# A nanobody against the RNA-binding protein KhpA

The target is KhpA from Verrucomicrobiae, possibly a single domain of it: MQAFLEFVVKELVDEPEAVSVTPAERGGLTVYEVRVARQDAGKIIGRRGGTIQAIRSVLQVGAAKAGRRCTVDLVEDDLVEDK

The starting nanobody, numbered sequentially along its chain: QVQLVESGGGLVQAGGSLRLSCAVSGRTFSTLPAGWFRQAPGKEREFVATINGILDLILYADSVKGRFTISRDTAKNMVFLQMNSLKIEDTALYYCAVGRGLLSPYIDDEAFMDYWGQGTQVTVSS

Predicted starting complex, target first:
């Protein structure tokens, strides 16, 4: 799942070197936390969230087949640009 | 680093109104999911009202629907809670919270919140 998400996200952004995908546990759900350069966030979300929703749908089909509960989110750390 | 500062709490008579404010400082997206949780003495912290504007999602606890309204000013990175028709059972310490997941729909679950204020006390008297 992580490698799949990294591949997809890197193909969608202008700065693939800034992409990271990290699993986190939140309330019994595995959340794959995607980080991108700030200017690339819109590319992951897509028009009306269409891009991120498509990624989630694919991920959830695979997770349901494996009996797992997981999702993906675009996350922001407090290290967002400040210059 | 991200800091949250609540204000607007106080003592109010039942049936009255208060407006809580939360100022979010630090270099964060002002569109992060944000909202309010509360803790009454001797009880666990509970969800009150949260918003994720990217998802067009606003959630309220059943106990406050119709009486409380969450809003935000994204330009100033502020979150507000308008509390009307206050009841004695609304007495609690009210916390502002912000999550790092821009697209999280799980905004009524405190496990999905990453930054917390120190809280502002709301006391409703008869």
């Amino acid at each position: 799942m992580q490698a799949f998400l990294e591949f997809v996200v890197k193909e969608l952004v202008d700065e693939p070197e800034a992409v990271s995908v990290t699993p986190a546990e939140r309330g019994g759900l595995t959340v794959y936390e995607v980080r991108v350069a700030r200017q690339d966030a819109g590319k992951i979300i897509g028009r009306r969230g269409g891009t991120i929703q498509a990624i989630r749908s694919v991920l959830q089909v695979g997770a349901a087949k494996a009996g797992r509960r997981c999702t993906v989110d675009l996350v922001e750390d407090d290290l967002v640009e400040d210059k | 680093q991200v800091q949250l500062v609540e204000s607007g709490g106080g003592l109010v008579q039942a049936g009255g109104s208060l407006r809580l404010s939360c100022a979010v400082s630090g270099r964060t997206f002002s569109t992060l999911p944000a909202g309010w949780f509360r803790q009454a003495p001797g009880k666990e912290r509970e969800f009150v009202a949260t918003i994720n504007g990217i998802l067009d999602l606003i959630l309220y606890a059943d106990s406050v629907k119709g009486r409380f309204t969450i809003s935000r000013d994204t330009a100033k990175n502020m979150v507000f809670l308008q509390m009307n028709s206050l009841k004695i059972e609304d007495t609690a310490l009210y916390y502002c919270a912000v999550g790092r997941g821009l697209l999280s729909p799980y905004i009524d679950d405190e496990a999905f919140m990453d930054y917390w204020g120190q809280g502002t006390q709301v006391t409703v008297s008869s």

All structures and binding outcomes here are computed predictions, not measurements.

## CDR1 and the middle of CDR3

Histidine in place of Phe29, in CDR1, is computed as flat for binding against the starting design, which remains the incumbent. Phenylalanine rests against target Arg38 and Glu76, with a backbone hydrogen bond to the latter. Histidine keeps only the Glu76 packing, so the other contacts appear dispensable.

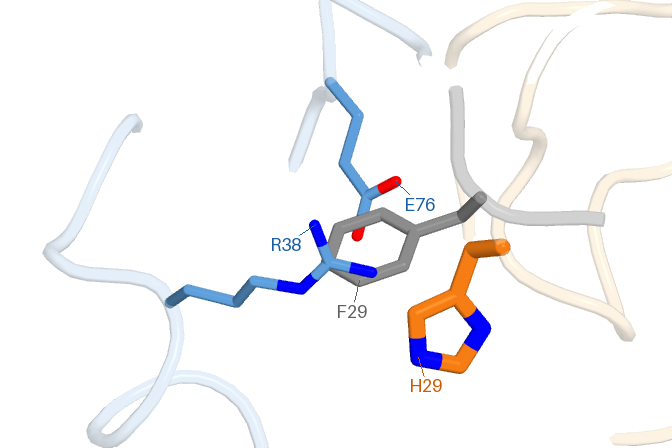
Histidine in place of Phe29 beside target Arg38 and Glu76, with the old side chain gray, the new one orange and the target blue. Dashes in these pictures mark polar contacts in a single prediction; the text counts only contacts that most of the models share.

The next variant has alanine in place of Phe29 and, in CDR3, serine in place of Leu103 and isoleucine in place of Asp114. The model says binding is about unchanged, and none is kept. Alanine only grazes target Glu76, and isoleucine forfeits the salt bridge to Arg26. Serine gives up leucine's contact with target Ile45 and Leu74 but adds side-chain hydrogen bonds to Arg56 and Asp73, which may compensate.

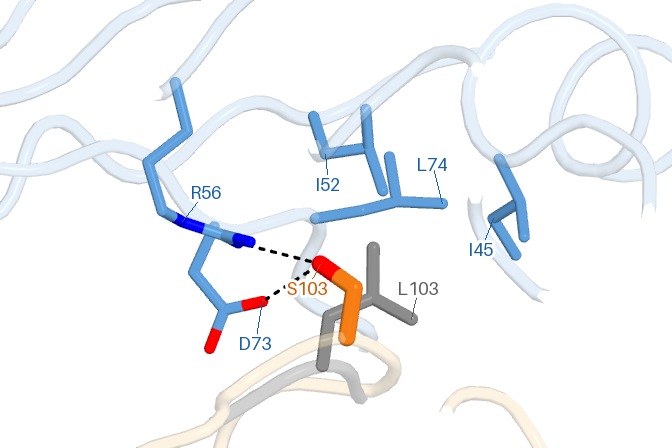
Serine in place of Leu103, with target Ile45, Ile52, Arg56, Asp73 and Leu74.

Alanine in place of Ser104, in CDR3, makes the binder inferior to the incumbent in predicted binding, and the model cannot place it reliably. Serine's hydrogen bond to target Asp73 involves the backbone, which alanine retains, so the contacts do not explain the loss.

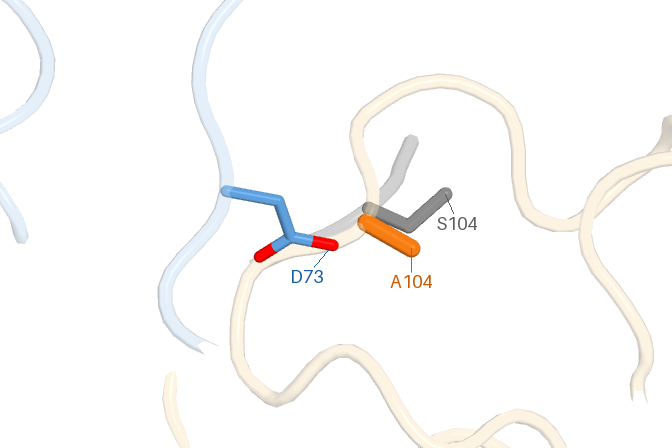
Alanine in place of Ser104, with target Asp73.

Phenylalanine in place of Leu103 is computed as flat for binding and is not adopted. The ring keeps leucine's contact with target Ile45 and Ile52, trades Leu74 for Gly49, and preserves the backbone hydrogen bonds to Arg56 and Asp73. This largely hydrophobic patch seems to accept extra bulk without rewarding it.

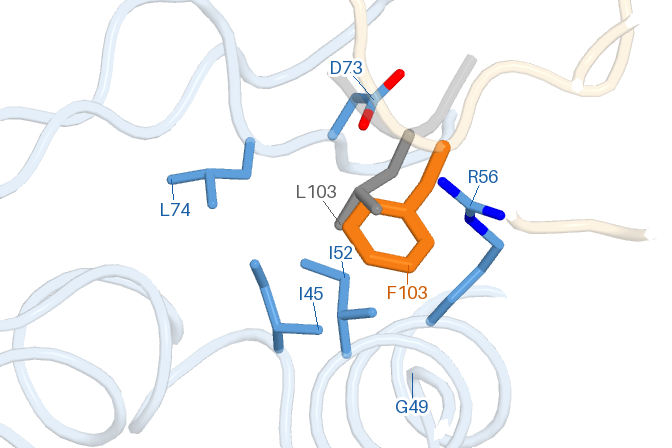
Phenylalanine in place of Leu103, with target Ile45, Gly49, Ile52, Arg56, Asp73 and Leu74.

## The flanks of CDR3, and CDR2

The model says asparagine in place of Asp114 weakens the interface, leaving no dependable docking. The mutation keeps the shape but removes the charge that pairs with target Arg26. That salt bridge may matter, although the earlier variant with isoleucine here held level without it, alongside other changes.

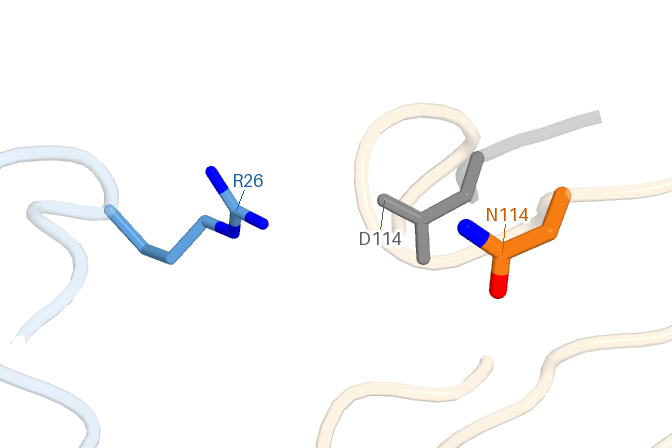
Asparagine in place of Asp114, with target Arg26.

Alanine in place of Gly101, in CDR3, is also expected to bind less well than the incumbent, and its placement is uncertain. Glycine only brushes target Asp73, Leu74 and Val75, but its neighbors Arg100 and Leu102 hydrogen-bond to the target backbone. A methyl group may crowd or distort that pairing.

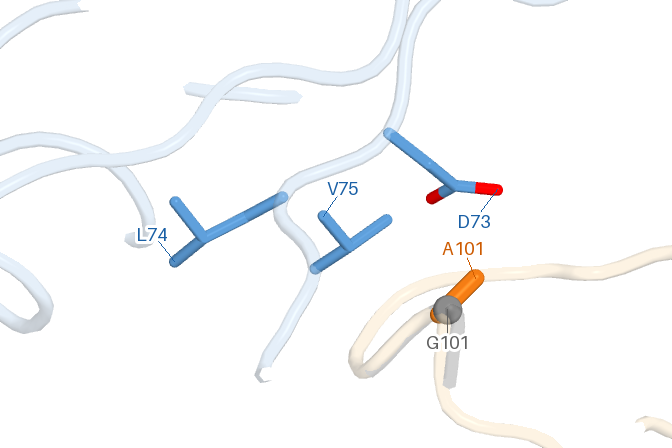
Alanine in place of Gly101, with target Asp73, Leu74 and Val75.

Glycine in place of the binder's Asp56, in CDR2, is computed as neutral for binding, so the incumbent stands. Neither residue holds a lasting contact with the target.

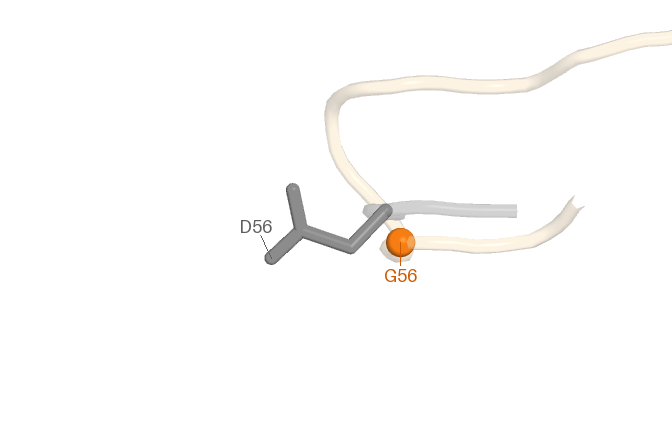
Glycine in place of Asp56, with no target residue near enough to draw.

The model says histidine in place of Tyr106, in CDR3, strengthens the interface, and this variant becomes the incumbent. Both rings lie against Leu29 on a target strand, while the binder's Tyr115 newly meets target Asp78. The smaller ring may let the loop settle better, but the contacts offer little explanation.

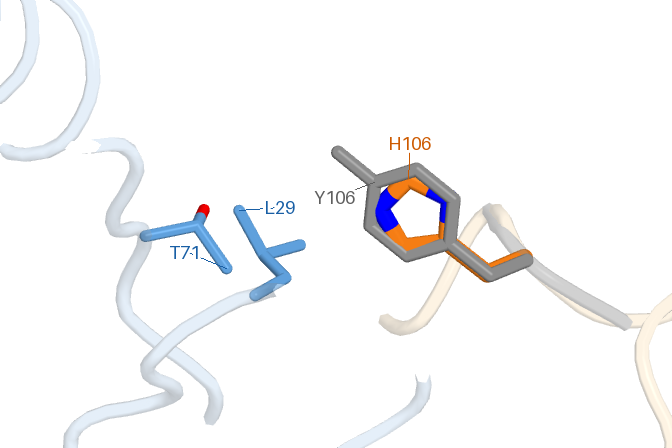
Histidine in place of Tyr106, with target Leu29 and Thr71.

Tryptophan in place of Phe112, in CDR3, leaves the binder inferior to the new incumbent in predicted binding. The larger ring keeps target Arg26 and Val31 and reaches Leu29, which His106 no longer touches. The binder's Ser104 gains a side-chain hydrogen bond to Asp73, but its Phe29 loses the backbone bond to Glu76. In this setting, the added bulk may disturb neighboring contacts.

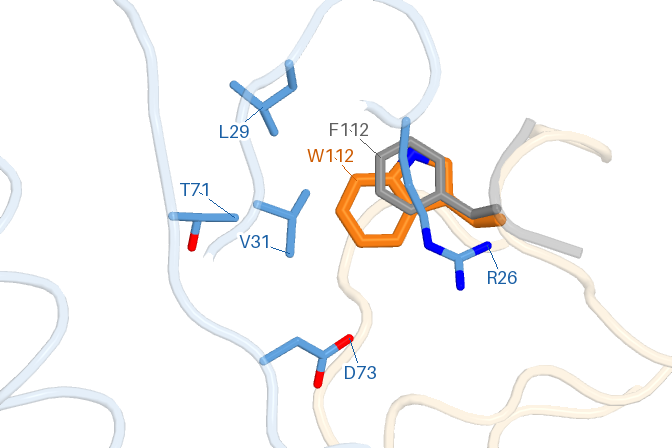
Tryptophan in place of Phe112, with target Arg26, Leu29, Val31, Thr71 and Asp73.

## Position 103 and the rest of the CDR1–CDR3 surface

Aspartate in place of Arg27 and isoleucine in place of Thr28, both in CDR1, come with isoleucine in place of Leu103. The computed outcome is negative for binding, with no trustworthy arrangement of the complex. In the incumbent, Arg27 hydrogen-bonds to the backbone of target Val80 and Thr28 lies against Asp78. The target's acidic tail could repel aspartate, or a branched residue could fit poorly at 103, but the effects cannot be separated.

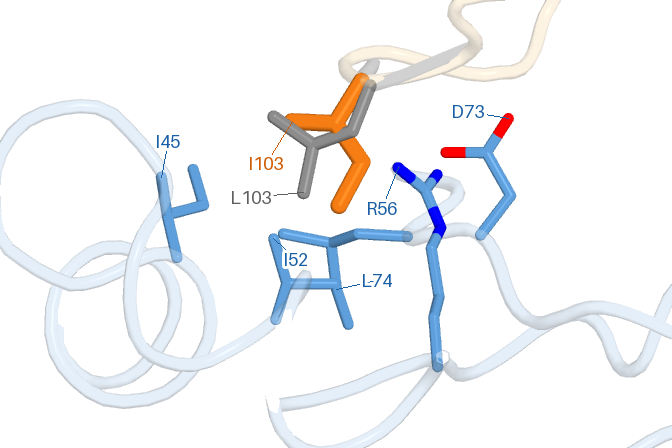
Isoleucine in place of Leu103, with target Ile45, Ile52, Arg56, Asp73 and Leu74.

The model says asparagine in place of Leu103 weakens the interface. It still touches target Ile52 but loses Ile45 and the backbone hydrogen bonds to Arg56 and Asp73. The amide finds no polar partner here, which plausibly leaves those losses uncompensated.

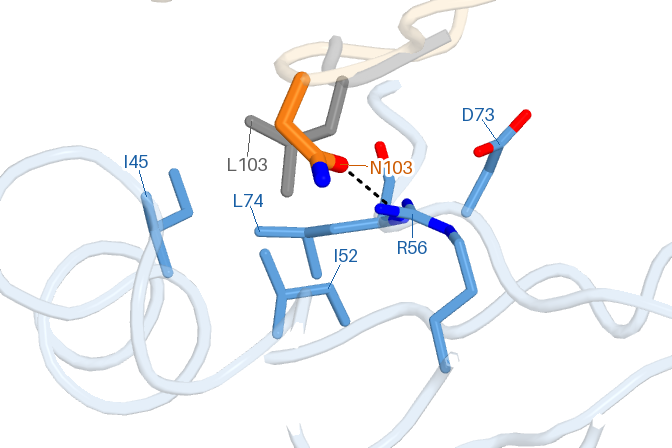
Asparagine in place of Leu103, with target Ile45, Ile52, Arg56, Asp73 and Leu74.

The next variant combines serine in place of Phe29, asparagine in place of Leu103 and glutamate in place of Pro105, in CDR3. Its predicted binding is superior to the incumbent's, and all three mutations carry forward. Serine sheds the ring's packing but keeps the backbone bond to target Glu76. Asparagine now hydrogen-bonds to target Gln53 and the backbone of Val72 and Leu74, and retains the backbone bond to Arg56. Where proline only skims Arg56, glutamate forms a salt bridge with it and also hydrogen-bonds to Gln53. Since asparagine alone is unfavorable, the gain seems to need one or both companions, perhaps because glutamate anchors the loop to the target helix.

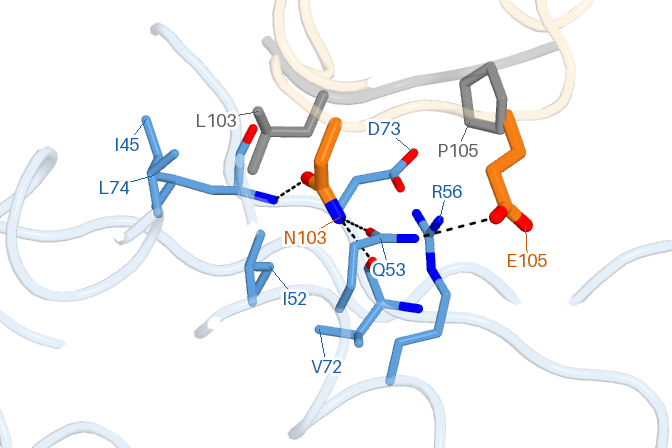
Asparagine in place of Leu103 and glutamate in place of Pro105, with target Ile45, Ile52, Gln53, Arg56, Val72, Asp73 and Leu74.

Tryptophan in place of Phe112, computed against this incumbent, is positive for binding and is kept. It extends phenylalanine's coverage of target Arg26 and Val31 to Gly27 and Leu29, and Ser104 again hydrogen-bonds to Asp73. This time His106 stays against Leu29, suggesting that the altered loop can accommodate both rings.

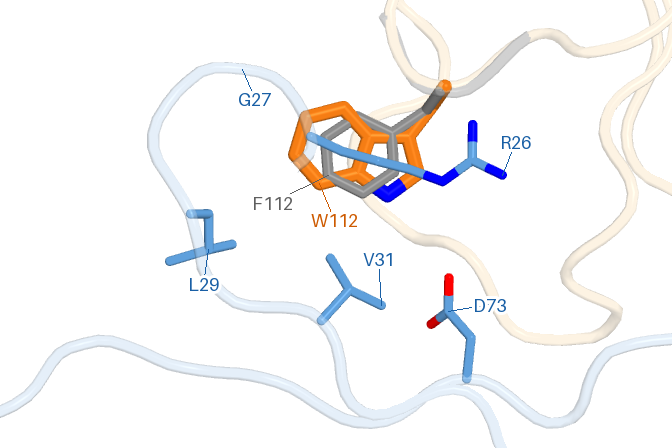
Tryptophan in place of Phe112, with target Arg26, Gly27, Leu29, Val31 and Asp73.

Glutamate in place of Ser29 is combined with two CDR3 mutations, tyrosine in place of Arg100 and arginine in place of Tyr115. The model says they greatly weaken the interface, and it finds no reliable docking. Despite sitting near target Arg26 and Arg35, Arg100 forms a salt bridge with Asp77 that tyrosine cannot make. Ser29 and Tyr115 only graze target Glu76 and Asp78, though a glutamate near Glu76 could be repelled. No single mutation can be blamed.

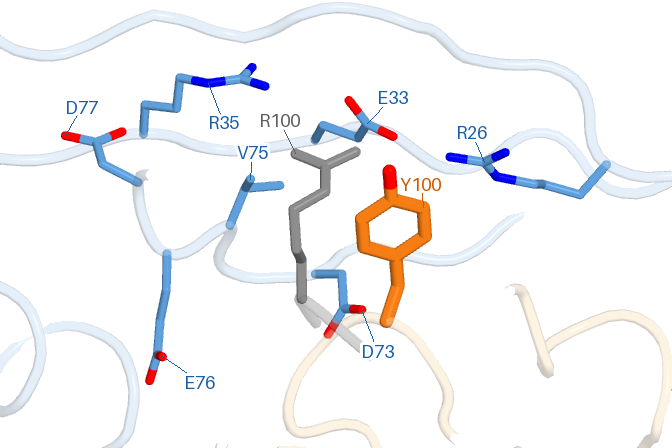
Tyrosine in place of Arg100, with target Arg26, Glu33, Arg35, Asp73, Val75, Glu76 and Asp77.

Tyrosine in place of Glu105 makes the binder far inferior to the incumbent in expected binding, with no convincing placement. A bulky, neutral ring cannot reproduce the salt bridge to target Arg56 and may also lose the hydrogen bond to Gln53. This single mutation supports an anchoring role for glutamate in the present loop.

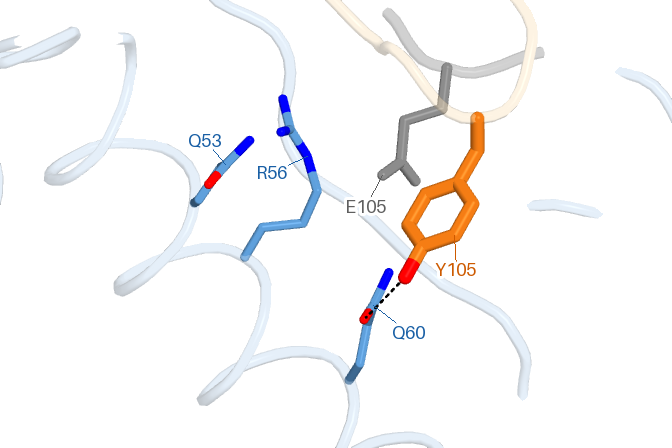
Tyrosine in place of Glu105, with target Gln53, Arg56 and Gln60.

Leucine in place of Asn103, aspartate in place of Glu105 and phenylalanine in place of Trp112 are together computed as strongly negative for binding. Leucine regains target Ile45 but lacks asparagine's side-chain hydrogen bonds, and phenylalanine withdraws from Gly27 and Leu29. Aspartate keeps the charge yet makes no persistent contact, probably being too short to reach Arg56 and Gln53. Each could contribute to the drop.

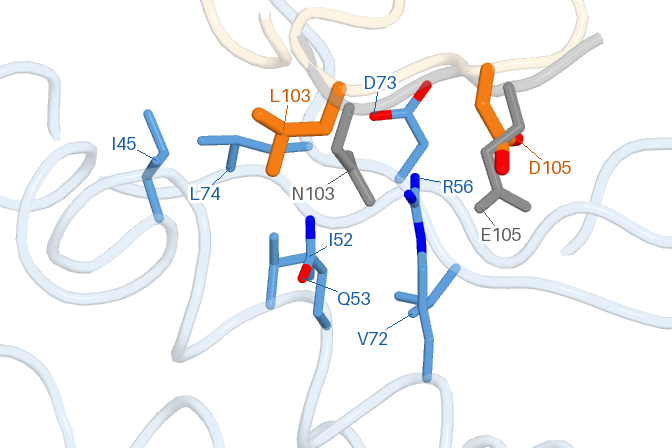
Leucine in place of Asn103 and aspartate in place of Glu105, with target Ile45, Ile52, Gln53, Arg56, Val72, Asp73 and Leu74.

## The interface as a whole

The best design carries Ser29, Asn103, Glu105, His106 and Trp112. It is predicted to bind far better than the start, though its modelled interface is only moderately confident.

Its sequence: QVQLVESGGGLVQAGGSLRLSCAVSGRTSSTLPAGWFRQAPGKEREFVATINGILDLILYADSVKGRFTISRDTAKNMVFLQMNSLKIEDTALYYCAVGRGLNSEHIDDEAWMDYWGQGTQVTVSS

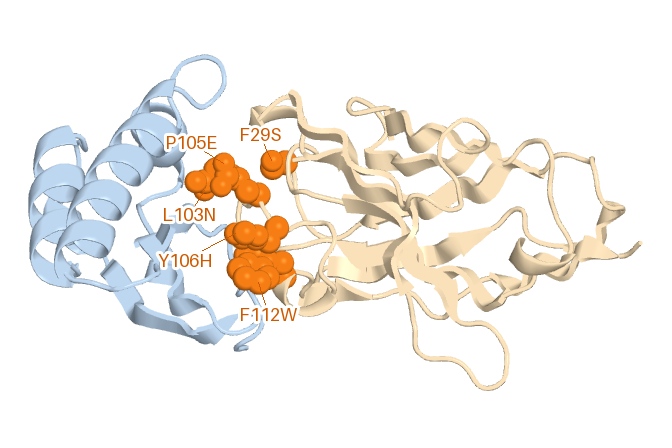
The final complex, with the target pale blue, the binder pale orange and side chains that differ from the start as orange spheres.

The predictions favor an interface carried by CDR3. Binder positions 100 to 104 follow the target from Val72 to Asp77, with arginine at 100 for the Asp77 salt bridge, glycine at 101, leucine at 102 against Ile45 and Leu74, and serine at 104 beside Asp73. The target helix bearing Gln53 and Arg56 is best met by glutamate at 105 together with a hydrogen-bonding asparagine at 103. The target surface around Arg26, Leu29 and Val31 suits histidine at 106, aspartate at 114 and, once the other retained mutations are present, tryptophan at 112. Binder positions 29 and 56 appear more forgiving.

The predictions argue against alanine at 101 or 104, asparagine at 114, and tyrosine or probably aspartate at 105. They also warn against judging a residue in isolation: Asn103 and Trp112 each lower predicted binding in one setting, yet both belong to the best design.